# Nanobody variants modelled against a HicB family antitoxin

The target was a type II toxin-antitoxin system HicB family antitoxin from Planctomycetia.

Target sequence: MTDLPTTSKKDQPAFGCVVYVSRTESGRAQGRVANLDGVETEGASERDVLSTIVREVRARIAEHMEREEEVPWLDPPAEKGPGEVKRFLPLHL

Starting nanobody (VHH) sequence: QLQLVESGGGLVQAGGSMRLSCAASRNLEFFYVGWHRQAPGKQRELVAKILDGSTDYADSVKGRFTISRDNTKNTVYLQMNSLKVEDTAVYYCAALNLGPGKTYWGQGTQVTVSS

Co-folded model of the target and the binder:
Amino acid sequence: MTDLPTTSKKDQPAFGCVVYVSRTESGRAQGRVANLDGVETEGASERDVLSTIVREVRARIAEHMEREEEVPWLDPPAEKGPGEVKRFLPLHL
Amino acid sequence: QLQLVESGGGLVQAGGSMRLSCAASRNLEFFYVGWHRQAPGKQRELVAKILDGSTDYADSVKGRFTISRDNTKNTVYLQMNSLKVEDTAVYYCAALNLGPGKTYWGQGTQVTVSS
Repeated sequence: MTDLPTTSKKDQPAFGCVVYVSRTESGRAQGRVANLDGVETEGASERDVLSTIVREVRARIAEHMEREEEVPWLDPPAEKGPGEVKRFLPLHL
Repeated sequence: QLQLVESGGGLVQAGGSMRLSCAASRNLEFFYVGWHRQAPGKQRELVAKILDGSTDYADSVKGRFTISRDNTKNTVYLQMNSLKVEDTAVYYCAALNLGPGKTYWGQGTQVTVSS
């Protein structure tokens, strides 16, 4: 059966993360991954924050795969806090 | 760990309308959810999908079909208007769990459009 959300002819494993983004008191962007513990960062912009998070999540996934360990995805994801906006980030390996 | 049950299918005349429902055993907020259909002798195709309010449709149904979600009822809907004979198919609900990337499927519901 074809998986959602993609029907790509070159089907590849896909992962997704849920990220909560917000602003610090100083006005910098910050973000934390809701469906994988221990991934968070801040930066000058939301774009920078999301770019860093993608890199860190990919690295975490790669480490688990090298150790033949399951990725400890949280299900359900962590709850959104005040001032946070939800972003869905599909990831391809 | 996720069960999906489609309902609302049946026989309808061309030009008519029908609403399909997909009831889930748990909240679908963090799932990509979509409707697929499979006509006899054809491959299953994506018809519509929704993630957190963002929707997308196959060209063949744009303007006629609407996907929507009610998270308080753990239910996703497909409103089908201006139905055509070529819309005849078994319609399947599917949900993709973000993170692990696992997809769950319903059993399907038959939609038959008569001329």

The site combined β-strands, carrying target Gly16, Val18, Lys86 and Phe88, with loops around target Leu4 to Thr7 and Trp73 to Pro77. All three of the binder's complementarity-determining regions (CDRs) reached the strands, while its framework met the target's N-terminal segment. Numbering is sequential along each chain, not by an antibody scheme, and residues belong to the binder unless marked as the target's.

All structures and effects on binding described here were predicted by a model, not measured in a laboratory. Each mutant was built from and compared with the parent, the best design up to that point.

## 1. Glu29 to Asp and Asp52 to Tyr

Changing Glu29 to Asp in CDR1 and Asp52 to Tyr in CDR2 was predicted to be severely damaging. Both original residues formed salt bridges with target Lys86, and Asp52 also lay against target Phe88. The mutant could not be placed reliably. Shortening one acid and removing the other may have undone the charge pairing, but their effects could not be separated.

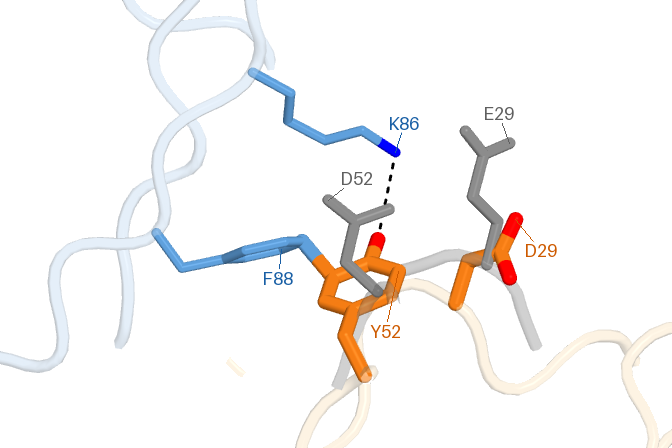
Glu29 to Asp and Asp52 to Tyr near target Lys86 and Phe88, with old side chains gray, new ones orange and target residues blue. Only one of the repeated predictions is pictured each time, with dashes for its possible hydrogen bonds; only those that persist from model to model count as bonds in the text.

## 2. Arg26 to Lys

The Arg26 to Lys mutant was predicted to bind worse. Either residue at this CDR1 position formed a salt bridge with target Asp75, so the contacts did not explain the difference. Arginine's broad guanidinium group may engage the carboxylate better than lysine's single amine.

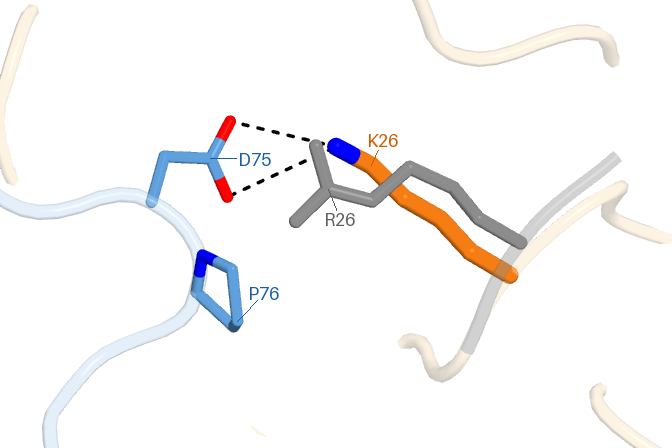
Arg26 to Lys beside target Asp75 and Pro76.

## 3. Leu98 to Phe

Leu98 to Phe, in CDR3, was predicted to be advantageous and was carried forward. Leucine had rested against target Gly16 and Phe88. Phenylalanine kept both contacts, extended to target Cys17, Leu89 and Pro90, and made a backbone-to-backbone hydrogen bond with target Gly16. The flat ring probably covered the strands more fully and helped seat the loop's main chain.

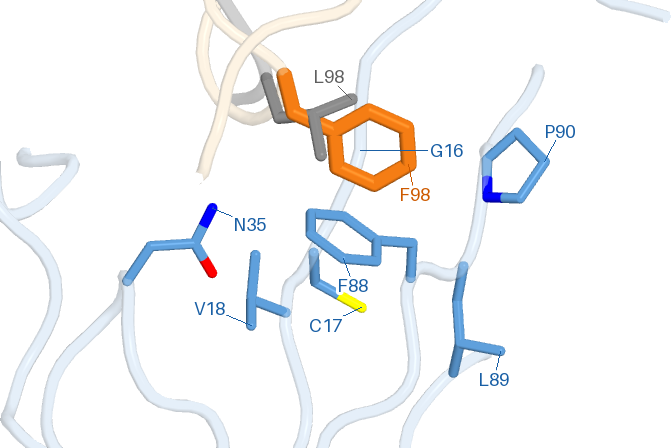
Leu98 to Phe among target Gly16, Cys17, Phe88, Leu89 and Pro90.

## 4. Gly99 to Ile

With Gly99 changed to Ile, the nanobody was far less likely to bind, by the model. This CDR3 glycine had hydrogen-bonded to target Gly16, backbone to backbone, whereas the mutant had no dependable binding mode. Such a close approach may leave no room for a branched side chain, or require backbone angles that favor glycine.

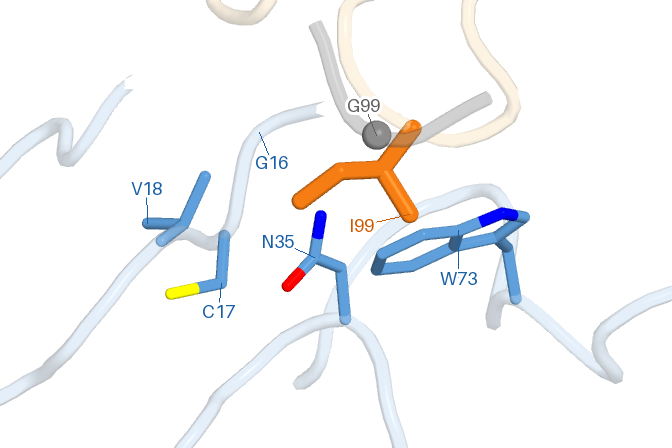
Gly99 to Ile, overlaid on the parent's pose, near target Gly16, Cys17, Val18 and Trp73.

## 5. Tyr32 to Phe

Tyr32 to Phe was predicted to be neutral, and the parent was retained. Both rings at this CDR1 position only grazed target Leu4, suggesting that the hydroxyl contributed little. Elsewhere, Asn97 lost its hydrogen bond to target Asp75 without evident cost.

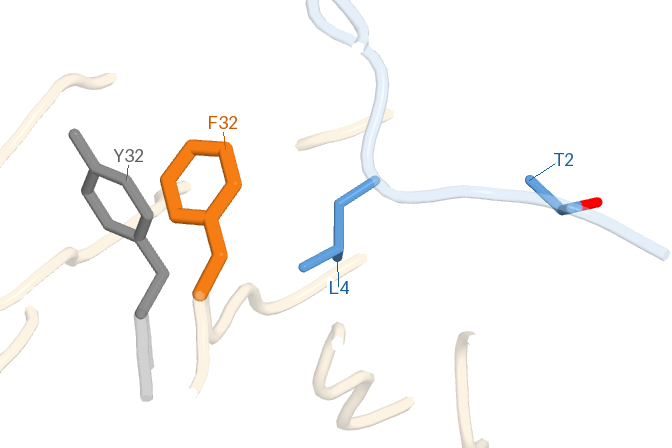
Tyr32 to Phe near target Thr2 and Leu4.

## 6. Asp56 to Tyr

The CDR2 change Asp56 to Tyr was predicted to be tolerated, but offered no gain and was not kept. Neither side chain touched the target consistently, which probably explains why exchanging a small acid for an aromatic ring mattered so little in this parent.

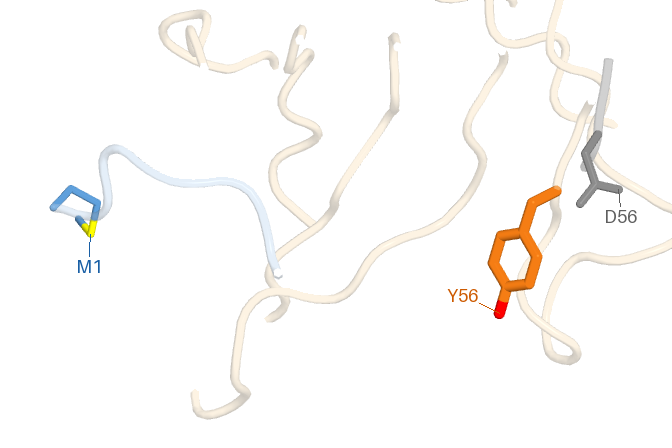
Asp56 to Tyr with target Met1.

## 7. Pro100 to Ser

Changing Pro100 to Ser was predicted to be beneficial, and this mutant became the parent. Both residues sat against target Trp73, but nearby in CDR3, Phe98 gained a contact with target Val18. Releasing proline's backbone constraint may have let the loop settle more closely onto the strands.

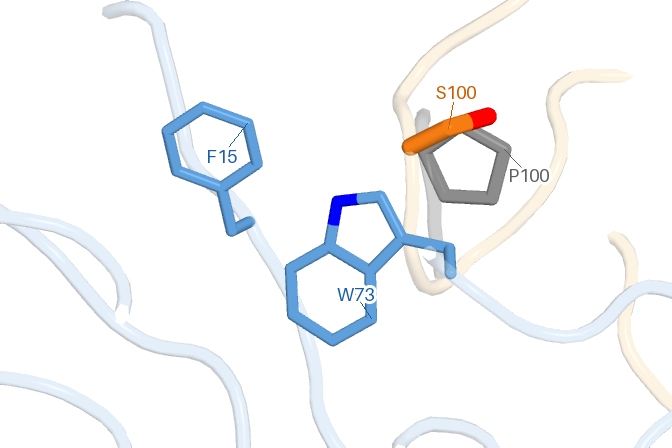
Pro100 to Ser beside target Phe15 and Trp73.

## 8. Gly101 to Tyr

The Gly101 to Tyr mutant was predicted to bind about as well as the parent and was not adopted. Glycine had made no lasting contact from this CDR3 position, whereas tyrosine lay across target Pro13, Ala14 and Phe15, and framework Leu46 reached target Leu4. However, Asn97 lost its bond to target Asp75, and Ser100 left target Trp73. The gains and losses may have cancelled.

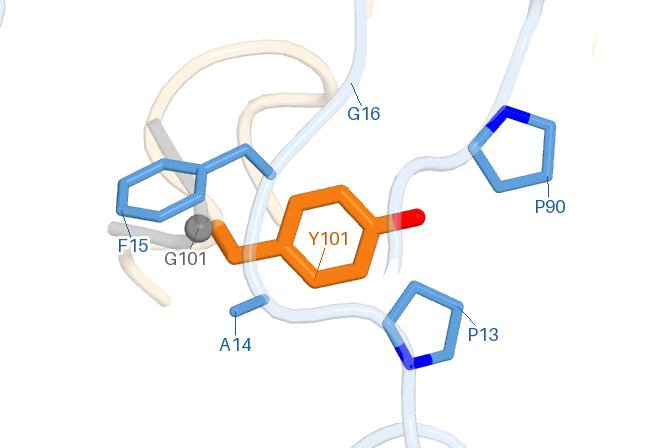
Gly101 to Tyr near target Pro13, Ala14 and Phe15.

## 9. Phe98 to Met

Phe98 to Met was predicted to be strongly deleterious. Methionine kept the backbone bond to target Gly16 but, like the original leucine, packed only against target Gly16 and Phe88. Gly99 traded its bond to target Gly16 for one to target Trp73, Asp52 lost its salt bridge with target Lys86, and Leu96 left target Pro5. A flexible hydrophobic chain apparently could not replace the ring in organizing the interface.

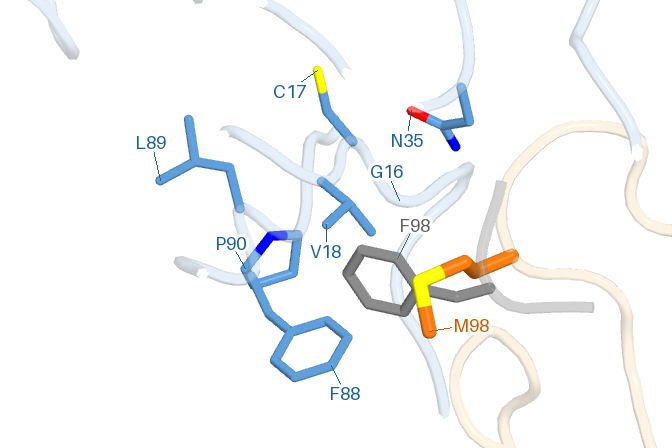
Phe98 to Met among target Gly16, Cys17, Val18, Phe88, Leu89 and Pro90.

## 10. Glu29 to Asn and Lys49 to Arg

A mutant combining Glu29 to Asn with Lys49 to Arg was predicted to bind much worse. Asn29 gave up glutamate's packing and salt bridge with target Lys86. In CDR2, Arg49 brushed target Pro5, where lysine had made no stable contact. Phe30 gained contacts with target Ala34 and Asn35, while Asn97 lost its bond to target Asp75. The missing salt bridge was a plausible cause, although neither change was tested alone.

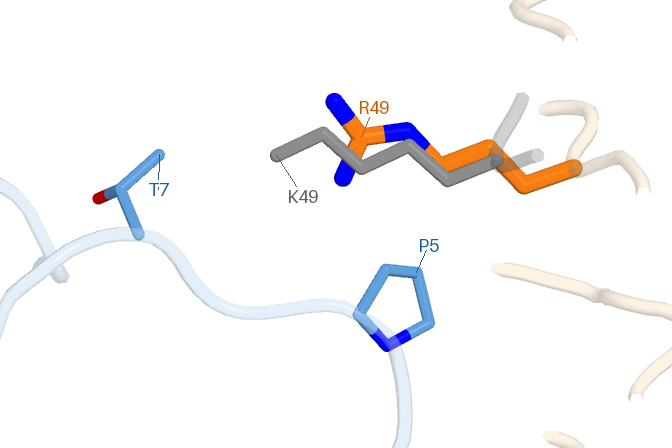
Lys49 to Arg near target Pro5 and Thr7.

## 11. Ser100 to Ile

By the model, Ser100 to Ile made binding less likely. Isoleucine still met target Trp73 and added target Asp75, and the Gly99 backbone gained a hydrogen bond to target Trp73. Yet Phe98 lost target Val18, and Leu96 lost target Pro5. The bulkier residue may have gained local contacts by displacing more useful ones.

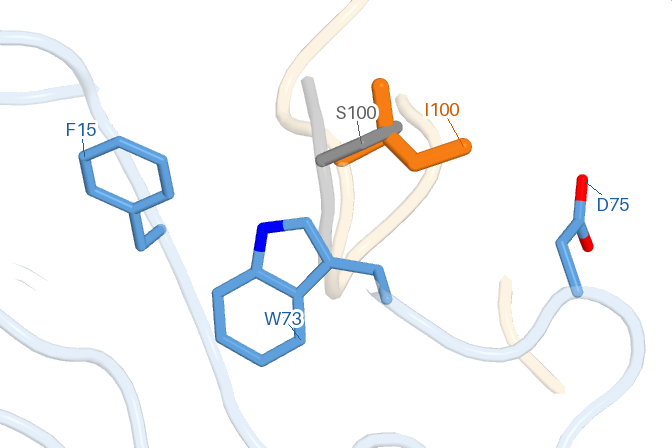
Ser100 to Ile beside target Phe15, Trp73 and Asp75.

## 12. Lys49 to Leu and Leu96 to Lys

Together, Lys49 to Leu and Leu96 to Lys were predicted to be advantageous, and both were carried forward. Leu49 packed against target Pro5 and Thr6 from a previously unengaged position. In CDR3, Lys96 only skimmed target Gln12 and Pro13, whereas leucine had rested on target Leu4 and Pro5. The binder shifted, bringing Asp56 against target Thr6 and into a hydrogen bond with the backbone of target Thr7. A better hold on the N-terminal segment may explain the gain, which could not be assigned to either change.

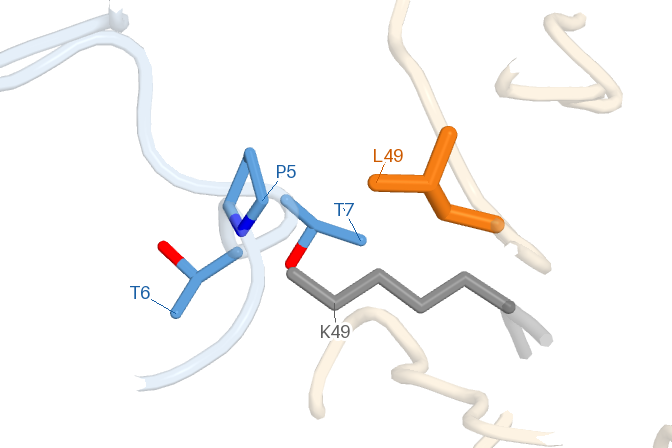
Lys49 to Leu near target Pro5, Thr6 and Thr7.

## 13. Arg26 to Tyr

Arg26 to Tyr was predicted to be damaging. The salt bridge with target Asp75 gave way to a glancing contact, and Asn97 lost its hydrogen bond to the same residue. Taken with the lysine mutant, this suggested that both the charge and the shape of arginine mattered.

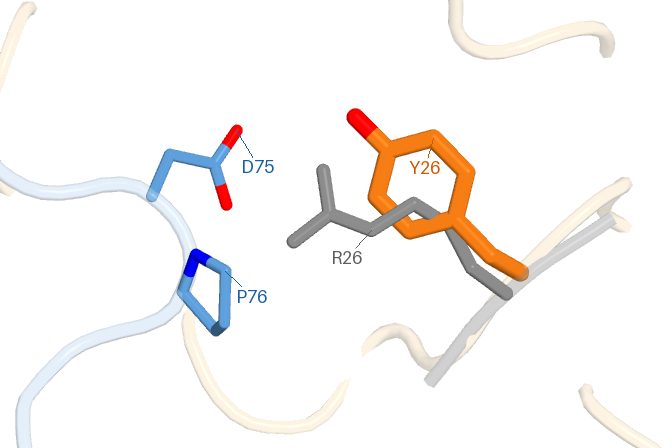
Arg26 to Tyr beside target Asp75 and Pro76.

## 14. Ser100 to Val

Much worse binding was predicted for Ser100 to Val. Valine scarcely reached target Trp73, against which serine had packed, and the binder moved. Leu46 lost target Thr7, and Asp56 lost its hold on target Thr6 and Thr7. Branching next to the backbone, shared with isoleucine, may have distorted CDR3.

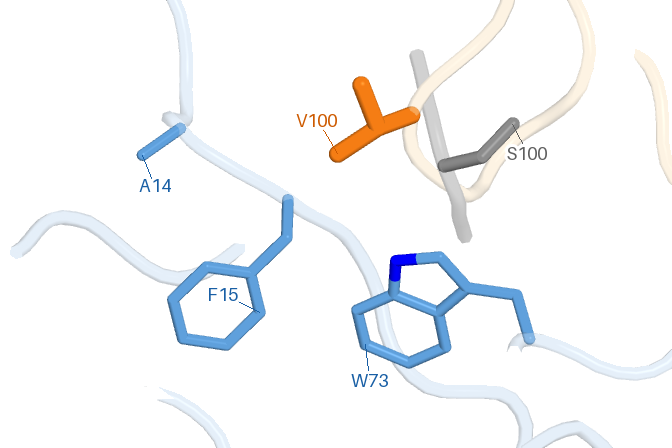
Ser100 to Val near target Ala14, Phe15 and Trp73.

## 15. Asn97 to Arg and Phe98 to Trp

The adjacent CDR3 changes Asn97 to Arg and Phe98 to Trp were predicted to be highly deleterious. In the parent, Asn97 bonded to target Asp75 and Phe98 covered the strands, but the mutant yielded no credible complex. Two larger side chains may have overcrowded the site, although either could have been responsible.

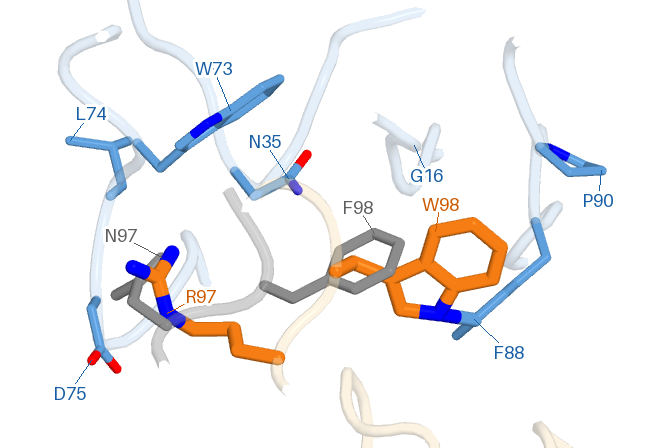
Asn97 to Arg and Phe98 to Trp among target Gly16, Trp73, Asp75, Phe88 and Pro90.

## 16. Leu49 to Asp and Asn97 to Asp

With Leu49 to Asp and Asn97 to Asp, the nanobody was far less likely to bind, by the model. Leu49 had contacted target Pro5 and Thr6, and Asn97 had bonded to target Asp75; the mutant's placement was uncertain. A charge against the nonpolar proline ring, repulsion from target Asp75, or both could account for the result.

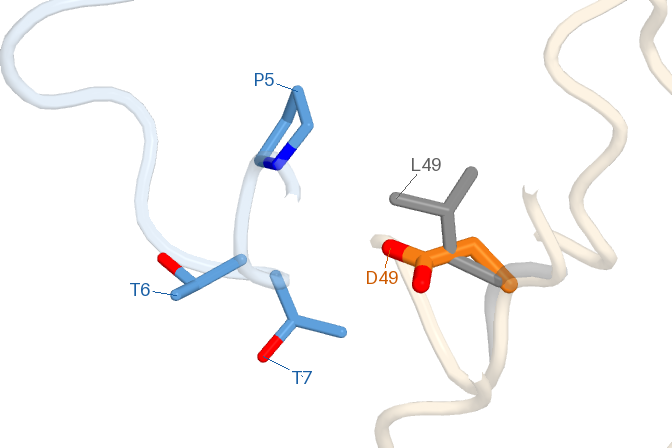
Leu49 to Asp, overlaid on the parent's pose, near target Pro5, Thr6 and Thr7.

## 17. Ser100 to Arg

Ser100 to Arg was predicted to be severely damaging. Packing against target Trp73 was replaced by faint contacts with target Ala14, Phe15 and Trp73. Asn97 lost its bond to target Asp75, and Phe98 lost target Val18. The long, charged side chain probably did not fit without moving the loop.

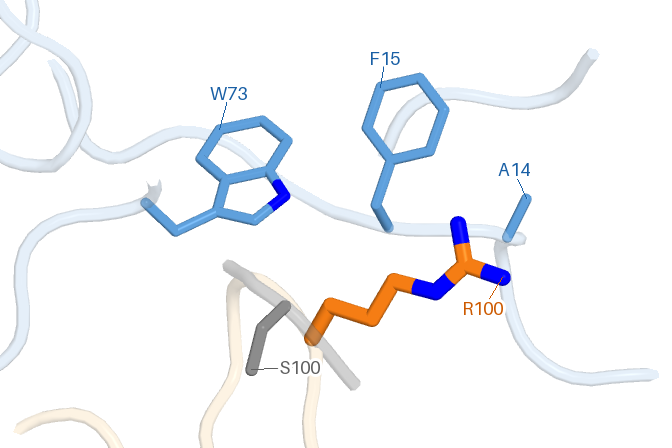
Ser100 to Arg near target Ala14, Phe15 and Trp73.

## The best design and what the predictions favor

Mutant 12 was the best design overall and was predicted to bind far better than the starting nanobody. It carried Lys49 to Leu, Leu96 to Lys, Leu98 to Phe and Pro100 to Ser.

Final sequence: QLQLVESGGGLVQAGGSMRLSCAASRNLEFFYVGWHRQAPGKQRELVALILDGSTDYADSVKGRFTISRDNTKNTVYLQMNSLKVEDTAVYYCAAKNFGSGKTYWGQGTQVTVSS

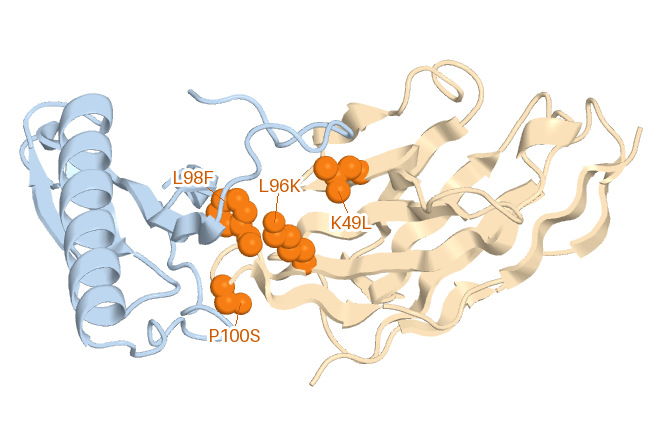
The whole final complex, with the target pale blue, the binder pale orange and side chains that differ from the start as orange spheres.

The predictions favor a CDR3 that pairs its backbone with target Gly16, using phenylalanine at position 98 to cover the strands, glycine at 99, and a small, unbranched serine at 100 beside target Trp73. Hydrophobic Phe30 and Leu51 added packing on target Phe88, although neither was varied.

Around this core, the predictions favor complementary charges: arginine at 26 for target Asp75 and, on evidence from double mutants only, acids at 29 and 52 for target Lys86. Asn97 also bonded to target Asp75, but two neutral mutants did without that bond. Along target Pro5 to Thr7, the favored arrangement had nonpolar Leu49, introduced together with Lys96, supported by Leu46 and Asp56.

The predictions disfavor replacing the ring at 98 with an aliphatic chain, adding bulk at 99, placing branched or long residues at 100, disturbing the salt bridges, and introducing acids at 49 and 97 together. New contacts at 100 or 101 brought no predicted benefit when existing CDR3 contacts were lost in exchange.